User: The target is bacterial ribonuclease 3, which cuts double-stranded RNA. The site is a mostly helical surface with adjoining loops.

Target sequence: MIKKLGYKFKNPGLLKTALTHSSFANETSVESNERLEFLGDAILGCVVARFLYDHYPQASEGILSKMRSALVSRTNFARFARELGIDKEILLGKGEELTGGRERESNLTGAFEAVIGAVYLEAGYRKAFQITSRLIKSCLEKREIFMDYKTTLQELVQKKSGSTPRYKVVLEEGPPHSKYFHVEVKVARRVLGKGSGRSKKEAEQAAAKKGLENLETSGQAESSR

Starting minibinder: SEEEENEEEIEYLEEIREAAYEIMERLGNADEDDEDAEENKERFSLLMGFAYKIDERIAKLEQ

The two are predicted to dock like this:
């Protein structure tokens, strides 16, 4: 049972098949997840495309296509598998386990696709869409990826207003070997974000990240104390 | 009026979203053999989330 999935299978055997890697299937003479993976791959393509269509109504087809490629990537589906705990539940043969198969992205991606295929068979398109949409929304909201926030903020602000963000160290603290910097980023005369770090560059990136977040909420600074 | 304030905020958000899409288009068209390919993919993903939140905000203001 995968509790984080948000769906309880009526046929536990279907879920077990979805979690059965070919290496385990070969050792135990049971069906592998490969047919469910095949089905799930198609369903996920449709579900992801529909999500993007619904949530990015102003995006061109070219941008939507690139967004879809990013979301259906092996790395991203492996991340979804780990978020659901599929990495802990996948059934692997002894050799596959010993060679790191439980951490292998291709195995995790295949299992995720197979689980979604199984959900589709038992509960239909709408349930597969609900589960996948929740995972996509969580992914899009986290913003935990490596990013040059200063460059991104510069481009957004300059395109919108012609202004250039300015960074200023407003506080330094700690001993010379372990300084900690507090930085503000301003656009025109308004503080857009604040950040800190063990170097000026790190603090500036943190401030830029907050500036981007504040652009998303646009009205927050006017209503604050 | 609240309606006028919402329309002004929507226009602001739409302009920022358009800028984000322009950056995403450039990043998405970048050569995958580029030295910066992984950074470009990560920036694209951040901007996907940024644009997603902007559209959610606009939808709420239009309700």
């Amino acid at each position: 049972m995968i509790k984080k999935l948000g769906y309880k299978f009526k046929n536990p055997g279907l879920l077990k098949t979805a979690l059965t890697h070919s290496s385990f299937a070969n050792e135990t003479s049971v069906e592998s997840n490969e047919r469910l993976e095949f089905l799930g791959d198609a369903i996920l393509g449709c579900v992801v495309a529909r999500f993007l269509y619904d949530h990015y109504p102003q995006a061109s087809e070219g941008i939507l296509s690139k967004m879809r490629s990013a979301l259906v990537s092996r790395t991203n589906f492996a991340r979804f598998a780990r978020e659901l705990g599929i990495d802990k539940e996948i059934l692997l043969g002894k050799g596959e386990e010993l060679t790191g198969g439980r951490e292998r992205e291709s195995n995790l991606t295949g299992a995720f696709e197979a689980v979604i295929g199984a959900v589709y068979l038992e509960a239909g398109y709408r349930k597969a869409f609900q589960i996948t949409s929740r995972l996509i929304k969580s992914c899009l909201e986290k913003r935990e990826i490596f990013m040059d926030y200063k460059t991104t903020l510069q481009e957004l602000v300059q395109k919108k207003s012609g202004s250039t963000p300015r960074y200023k160290v407003v506080l330094e603290e700690g001993p010379p070997h372990s300084k900690y910097f507090h930085v503000e980023v301003k656009v025109a005369r308004r503080v857009l974000g604040k950040g800190s770090g063990r170097s000026k560059k790190e603090a500036e990136q943190a401030a830029a990240k907050k500036g981007l977040e504040n652009l998303e909420t646009s009205g927050q600074a006017e209503s604050s104390r | 009026s609240e309606e006028e304030e919402n329309e002004e905020e929507i226009e602001y958000l739409e302009e920022i979203r358009e800028a984000a899409y322009e950056i995403m288009e450039r990043l998405g068209n970048a050569d995958e053999d580029d030295e910066d390919a992984e950074e470009n993919k990560e920036r694209f993903s951040l901007l996907m989330g940024f644009a997603y939140k902007i559209d959610e905000r606009i939808a709420k203001l239009e309700q």

How does this binder sit there?

Reply: All structures and binding effects here are computed, not measured. The binder's first helix lies against target Lys159 and Lys160 and also reaches Gln58. Its second helix sets Met48 against target Met67, Leu71 and Leu140, and Phe50 against target Leu156, Leu212 and Leu215. Each variant is compared with the parent, the best design so far.

User: What does E9Y+Y12H+M24R+E42K do?

Reply: Predicted affinity falls sharply, so the parent stays. Binder Glu9, Tyr12, Met24 and Glu42 all touch the target beforehand, but the variant cannot be placed reliably. Arginine may be a poor substitute beside nonpolar target Met67, though no change is isolated.

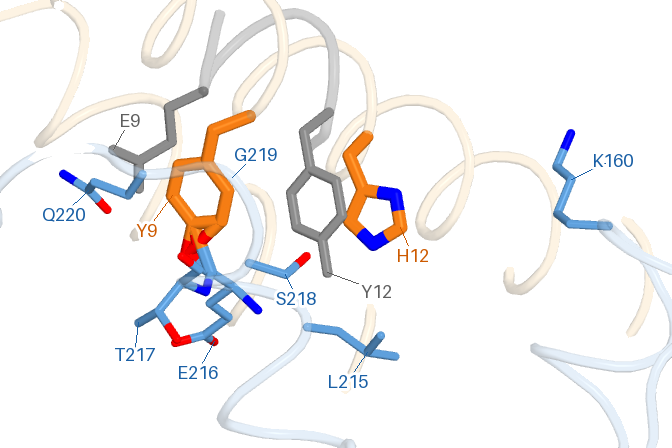
E9Y+Y12H near target Lys160 and Ser218, with old side chains gray, new ones orange and target residues blue. Each close-up shows one of several predicted models, with close polar atoms joined by dashes; only those that persist from model to model count as bonds in the text.

User: What about E9M+E39Q+A51V?

Reply: Predicted binding is improved, and this becomes the parent. Binder Val51 rests against target Tyr56, which alanine only grazes, so the extra bulk plausibly fills a gap. Binder Met9 gives up a hydrogen bond to target Ser218, while Gln39 brushes target Asp148.

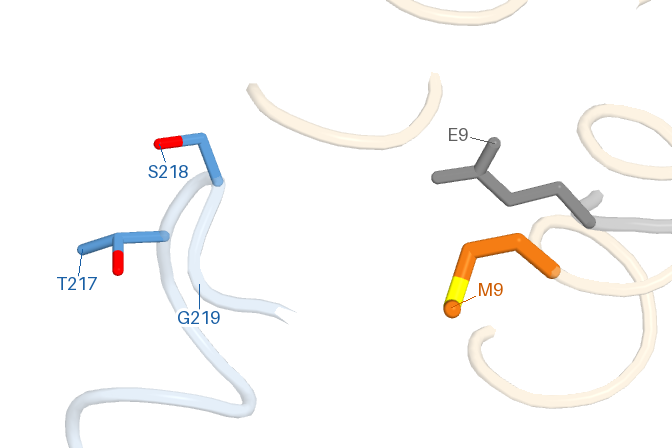
E9M near target Thr217, Ser218 and Gly219.

User: And G49K?

Reply: Predicted affinity rises, and the change is kept. Binder Gly49 hardly reaches the target, whereas lysine lies against target Leu140 and Glu144. Its long hydrocarbon stem and positive tip probably suit that pairing of nonpolar and acidic neighbours.

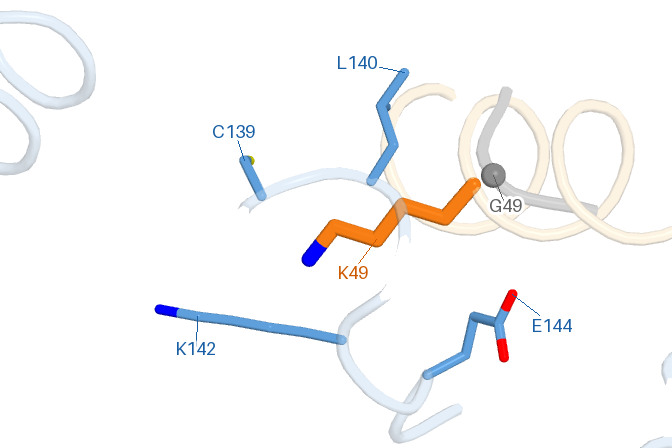
G49K beside target Leu140 and Glu144.

User: How does R26F+F50H+E56S+R57Q fare?

Reply: It is expected to be a much weaker binder and is dropped. Binder Arg26 loses its salt bridge to target Glu155, and Arg57 its hydrogen bonds to the target backbone. Binder His50 bonds to target Glu216 but leaves target Leu156 and Leu215, perhaps being too polar for that patch. Any of these could contribute.

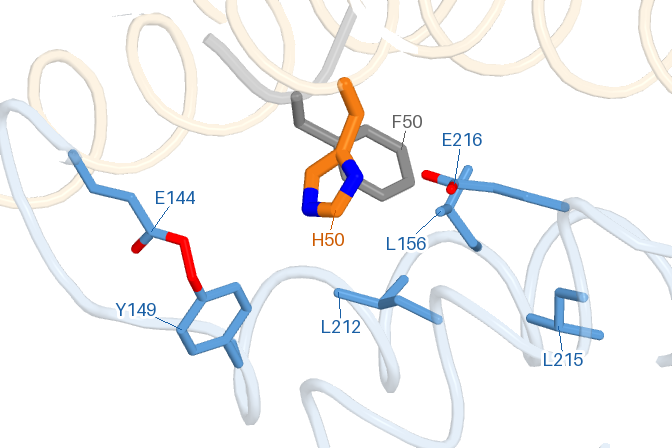
F50H among target Leu156, Leu212, Leu215 and Glu216.

User: What happens with I16T+D55N+E56K?

Reply: Predicted affinity increases, making this the parent. Binder Thr16 trades nonpolar contact with target Leu156 and Val157 for a hydrogen bond to target Lys160. Binder Asn55 bonds to the backbone of target His55. Binder Lys56 replaces a like-charge pairing with a salt bridge to target Glu141, an appealing explanation, although all three changes may help.

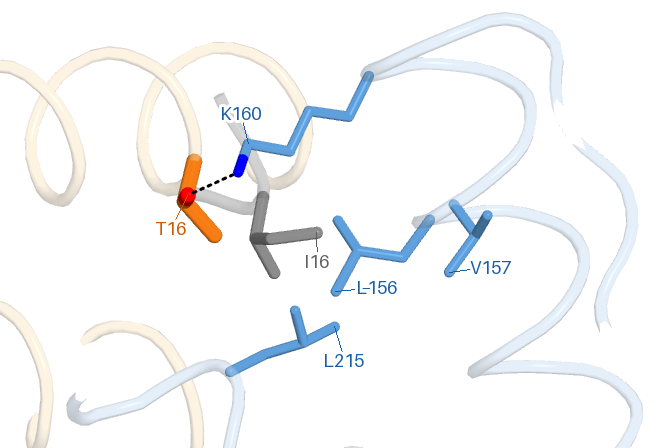
I16T near target Leu156, Val157 and Lys160.

User: And L13R+E25Q+R43E+M48V?

Reply: The result is a large predicted loss, and the parent stands. No dependable pose emerges. Valine may be too short to fill the hollow that binder Met48 occupies among target Tyr56, Met67, Leu71 and Leu140, and binder Glu43 may repel target Glu155. Neither idea is tested separately.

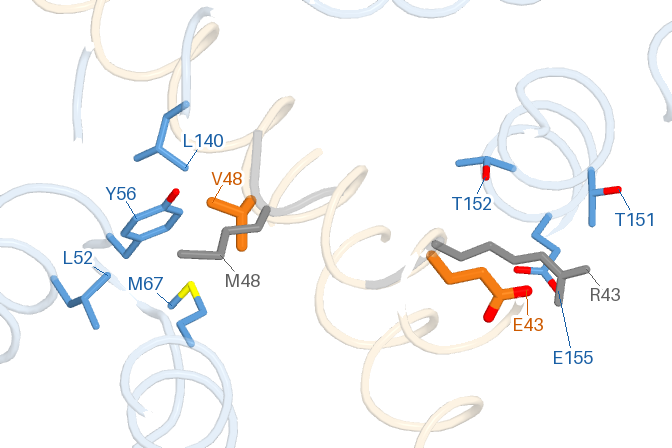
M48V+R43E overlaid on the parent's pose, near target Met67, Leu140, Thr151 and Glu155.

User: What does E42Q do alone?

Reply: Predicted binding is essentially unchanged, so it is not kept. Contact with target Met147 loosens, but the charge at binder position 42 appears to matter little.

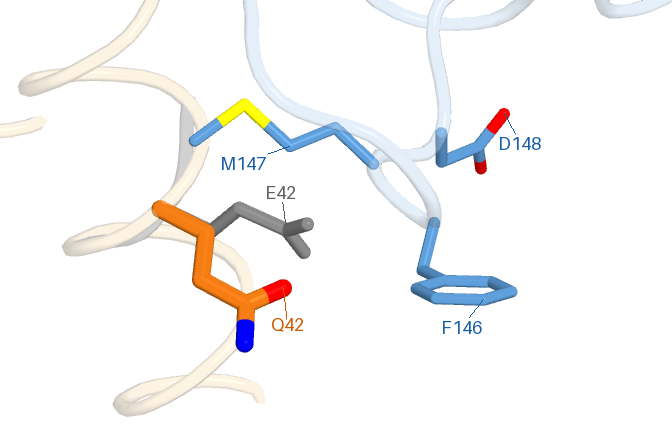
E42Q beside target Met147 and Asp148.

User: What about Y12E+G28A+E42Q+R43Q?

Reply: Predicted affinity stays about level, and the parent remains. Binder Glu12 exchanges tyrosine's hydrogen bonds to the target backbone for a salt bridge with target Lys160. Binder Ala28 meets target Lys66, and Gln43 bonds to target Glu155. The new interactions may offset the lost ones.

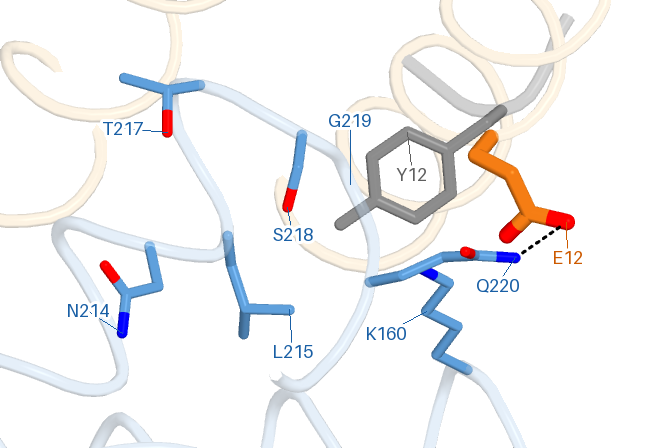
Y12E near target Lys160, Leu215 and Gly219.

User: And E2Q+E42Q+L46I?

Reply: There is no clear predicted gain or loss, so nothing carries forward. Binder position 2 has no stable contact either way. Binder Ile46 retains target Tyr149 and Thr152 and adds Met147, while binder Gln42 bonds to the backbone of target Asp148. These additions bring no evident benefit.

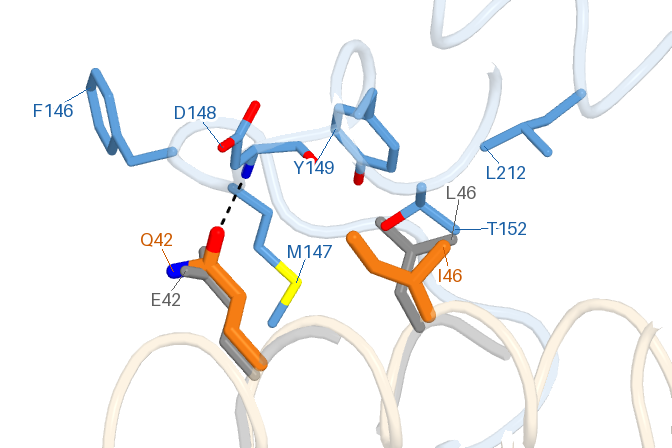
L46I+E42Q near target Met147, Asp148, Tyr149 and Thr152.

User: How does T16Q+E22W+Y52V turn out?

Reply: Predicted binding is greatly reduced, and the variant is discarded. Its placement is uncertain, so only the parent offers clues. There, binder Thr16 bonds to target Lys160, Glu22 pairs with target Lys159, and Tyr52 spans target His55, Tyr56, Leu140 and Glu141. Tryptophan cannot supply that charge, and valine probably covers less surface.

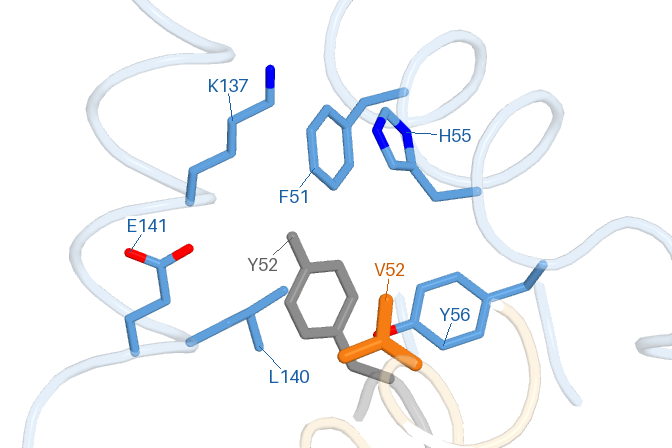
Y52V among target His55, Tyr56, Leu140 and Glu141.

User: What does K49Y do?

Reply: Predicted affinity decreases, so lysine stays. Binder Tyr49 still touches target Leu140 and adds target Arg143, but loses the salt bridge to target Glu144 and the hydrogen bond to the backbone of target Lys142. This suggests lysine offers more than bulk.

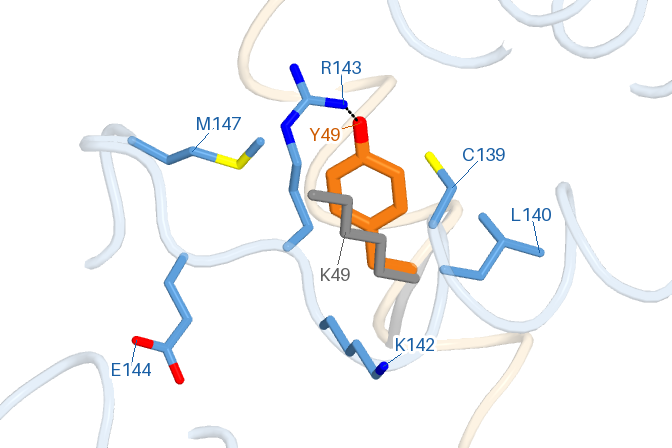
K49Y near target Leu140, Lys142, Arg143 and Glu144.

User: And Y12H+Y21T+F44M?

Reply: Predicted affinity falls steeply, leaving the parent in place. Binder His12 shifts from target Lys160 and Ser218 toward Gln220. Binder Thr21 keeps target Ile63 but loses Gln58 and Ala59, and binder Met44 loses target Met67 and only skims Lys66. Replacing these broad rings together probably thins the interface.

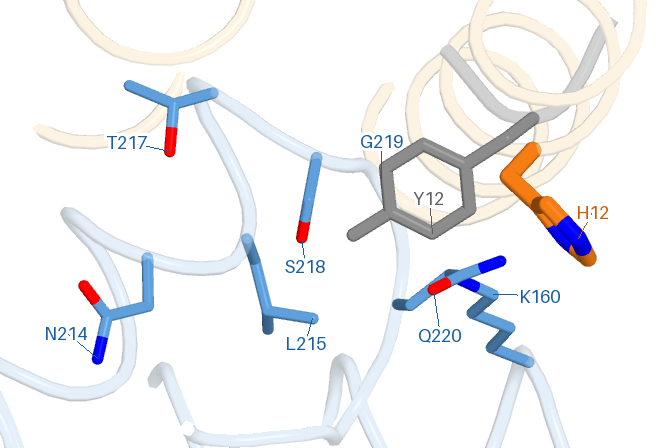
Y12H near target Lys160, Gly219 and Gln220.

User: What about Y21L?

Reply: Predicted binding is about the same, and tyrosine is retained. Binder Leu21 still covers target Gln58, Ala59 and Ile63, without the hydrogen bond to the backbone of target Pro57. Coverage seems more important here than that bond.

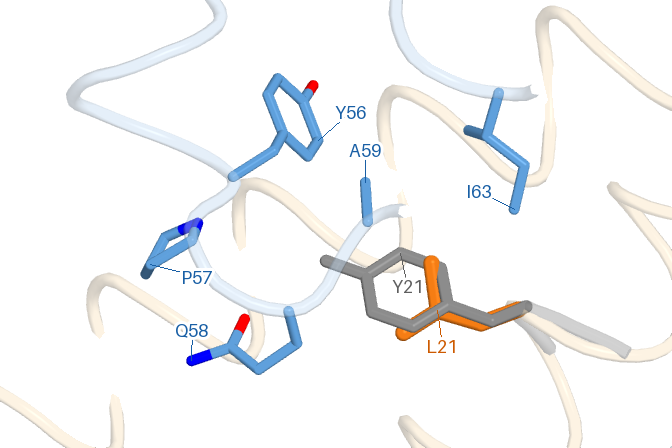
Y21L beside target Pro57, Gln58, Ala59 and Ile63.

User: How does L46A+K49E+K53H fare?

Reply: It is expected to be a weaker binder and is set aside. Binder Ala46 no longer reaches target Tyr149 and Thr152, and Glu49 cannot pair with target Glu144. These losses may outweigh binder His53 replacing a like-charge encounter with a hydrogen bond to target Arg143.

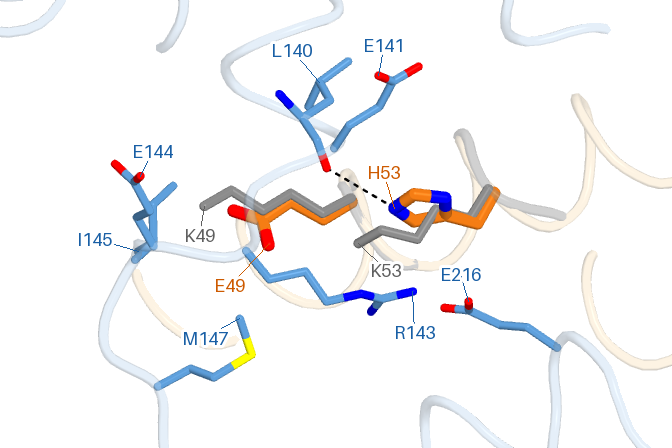
K53H+K49E near target Leu140, Arg143 and Glu144.

User: And E25Q+G28A+R43T+L46I?

Reply: This brings a predicted gain and is kept. Binder Gln25 preserves the hydrogen bond to target Ser60, while Ala28 loses a backbone bond to target Lys66. Binder Thr43 meets target Thr152 instead of Thr151, Ile46 adds target Met147, and Gln39 settles against target Asp148 and Thr151. A closer local fit is plausible, but G28A and L46I also appear in neutral variants, and no single change earns the credit.

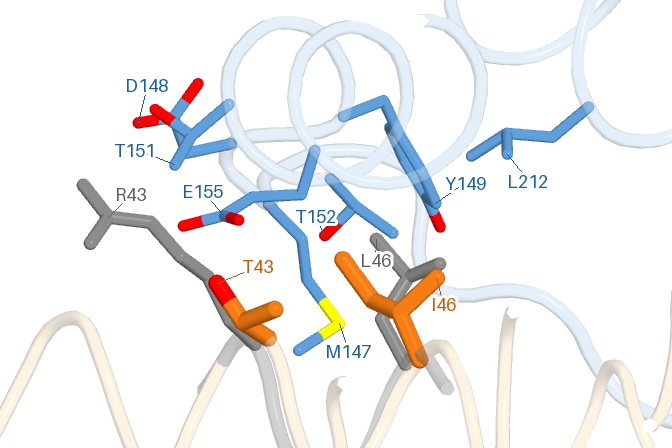
L46I+R43T near target Met147, Tyr149, Thr151 and Thr152.

User: Which design is best overall?

Reply: The one carrying E9M+I16T+E25Q+G28A+E39Q+R43T+L46I+G49K+A51V+D55N+E56K. It is expected to be a much stronger binder than the start, and its interface is modelled with confidence.

Final sequence: SEEEENEEMIEYLEETREAAYEIMQRLANADEDDEDAEQNKETFSILMKFVYKINKRIAKLEQ

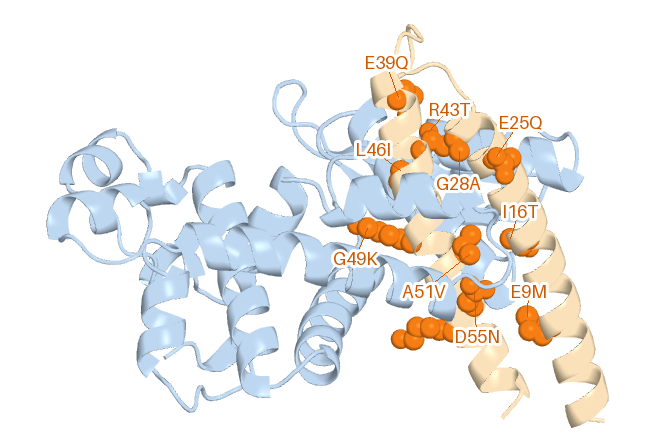
The final complex, with the target pale blue, the binder pale orange and side chains that differ from the start as orange spheres.

User: What does this target want from a binder?

Reply: The predictions favor a nonpolar core on the binder's second helix. Binder Phe44 and Met48 cover target Met67, Phe50 covers the target leucines, Val51 and Tyr52 meet target Tyr56, and leucine or isoleucine at 46 reaches target Tyr149. On the first helix, position 21 accepts tyrosine or leucine.

Around that core, they favor complementary polar groups. Binder Lys49 near target Glu144 has the clearest support, because single changes isolate it. Evidence from grouped changes also supports binder Lys56 facing target Glu141, Thr16 facing target Lys160, Glu22 facing target Lys159 and Arg26 facing target Glu155. Binder position 42 tolerates losing its charge.

The predictions discourage removing the positive charge at binder position 49 and, less certainly, breaking the other salt bridges or making the core side chains smaller or more polar.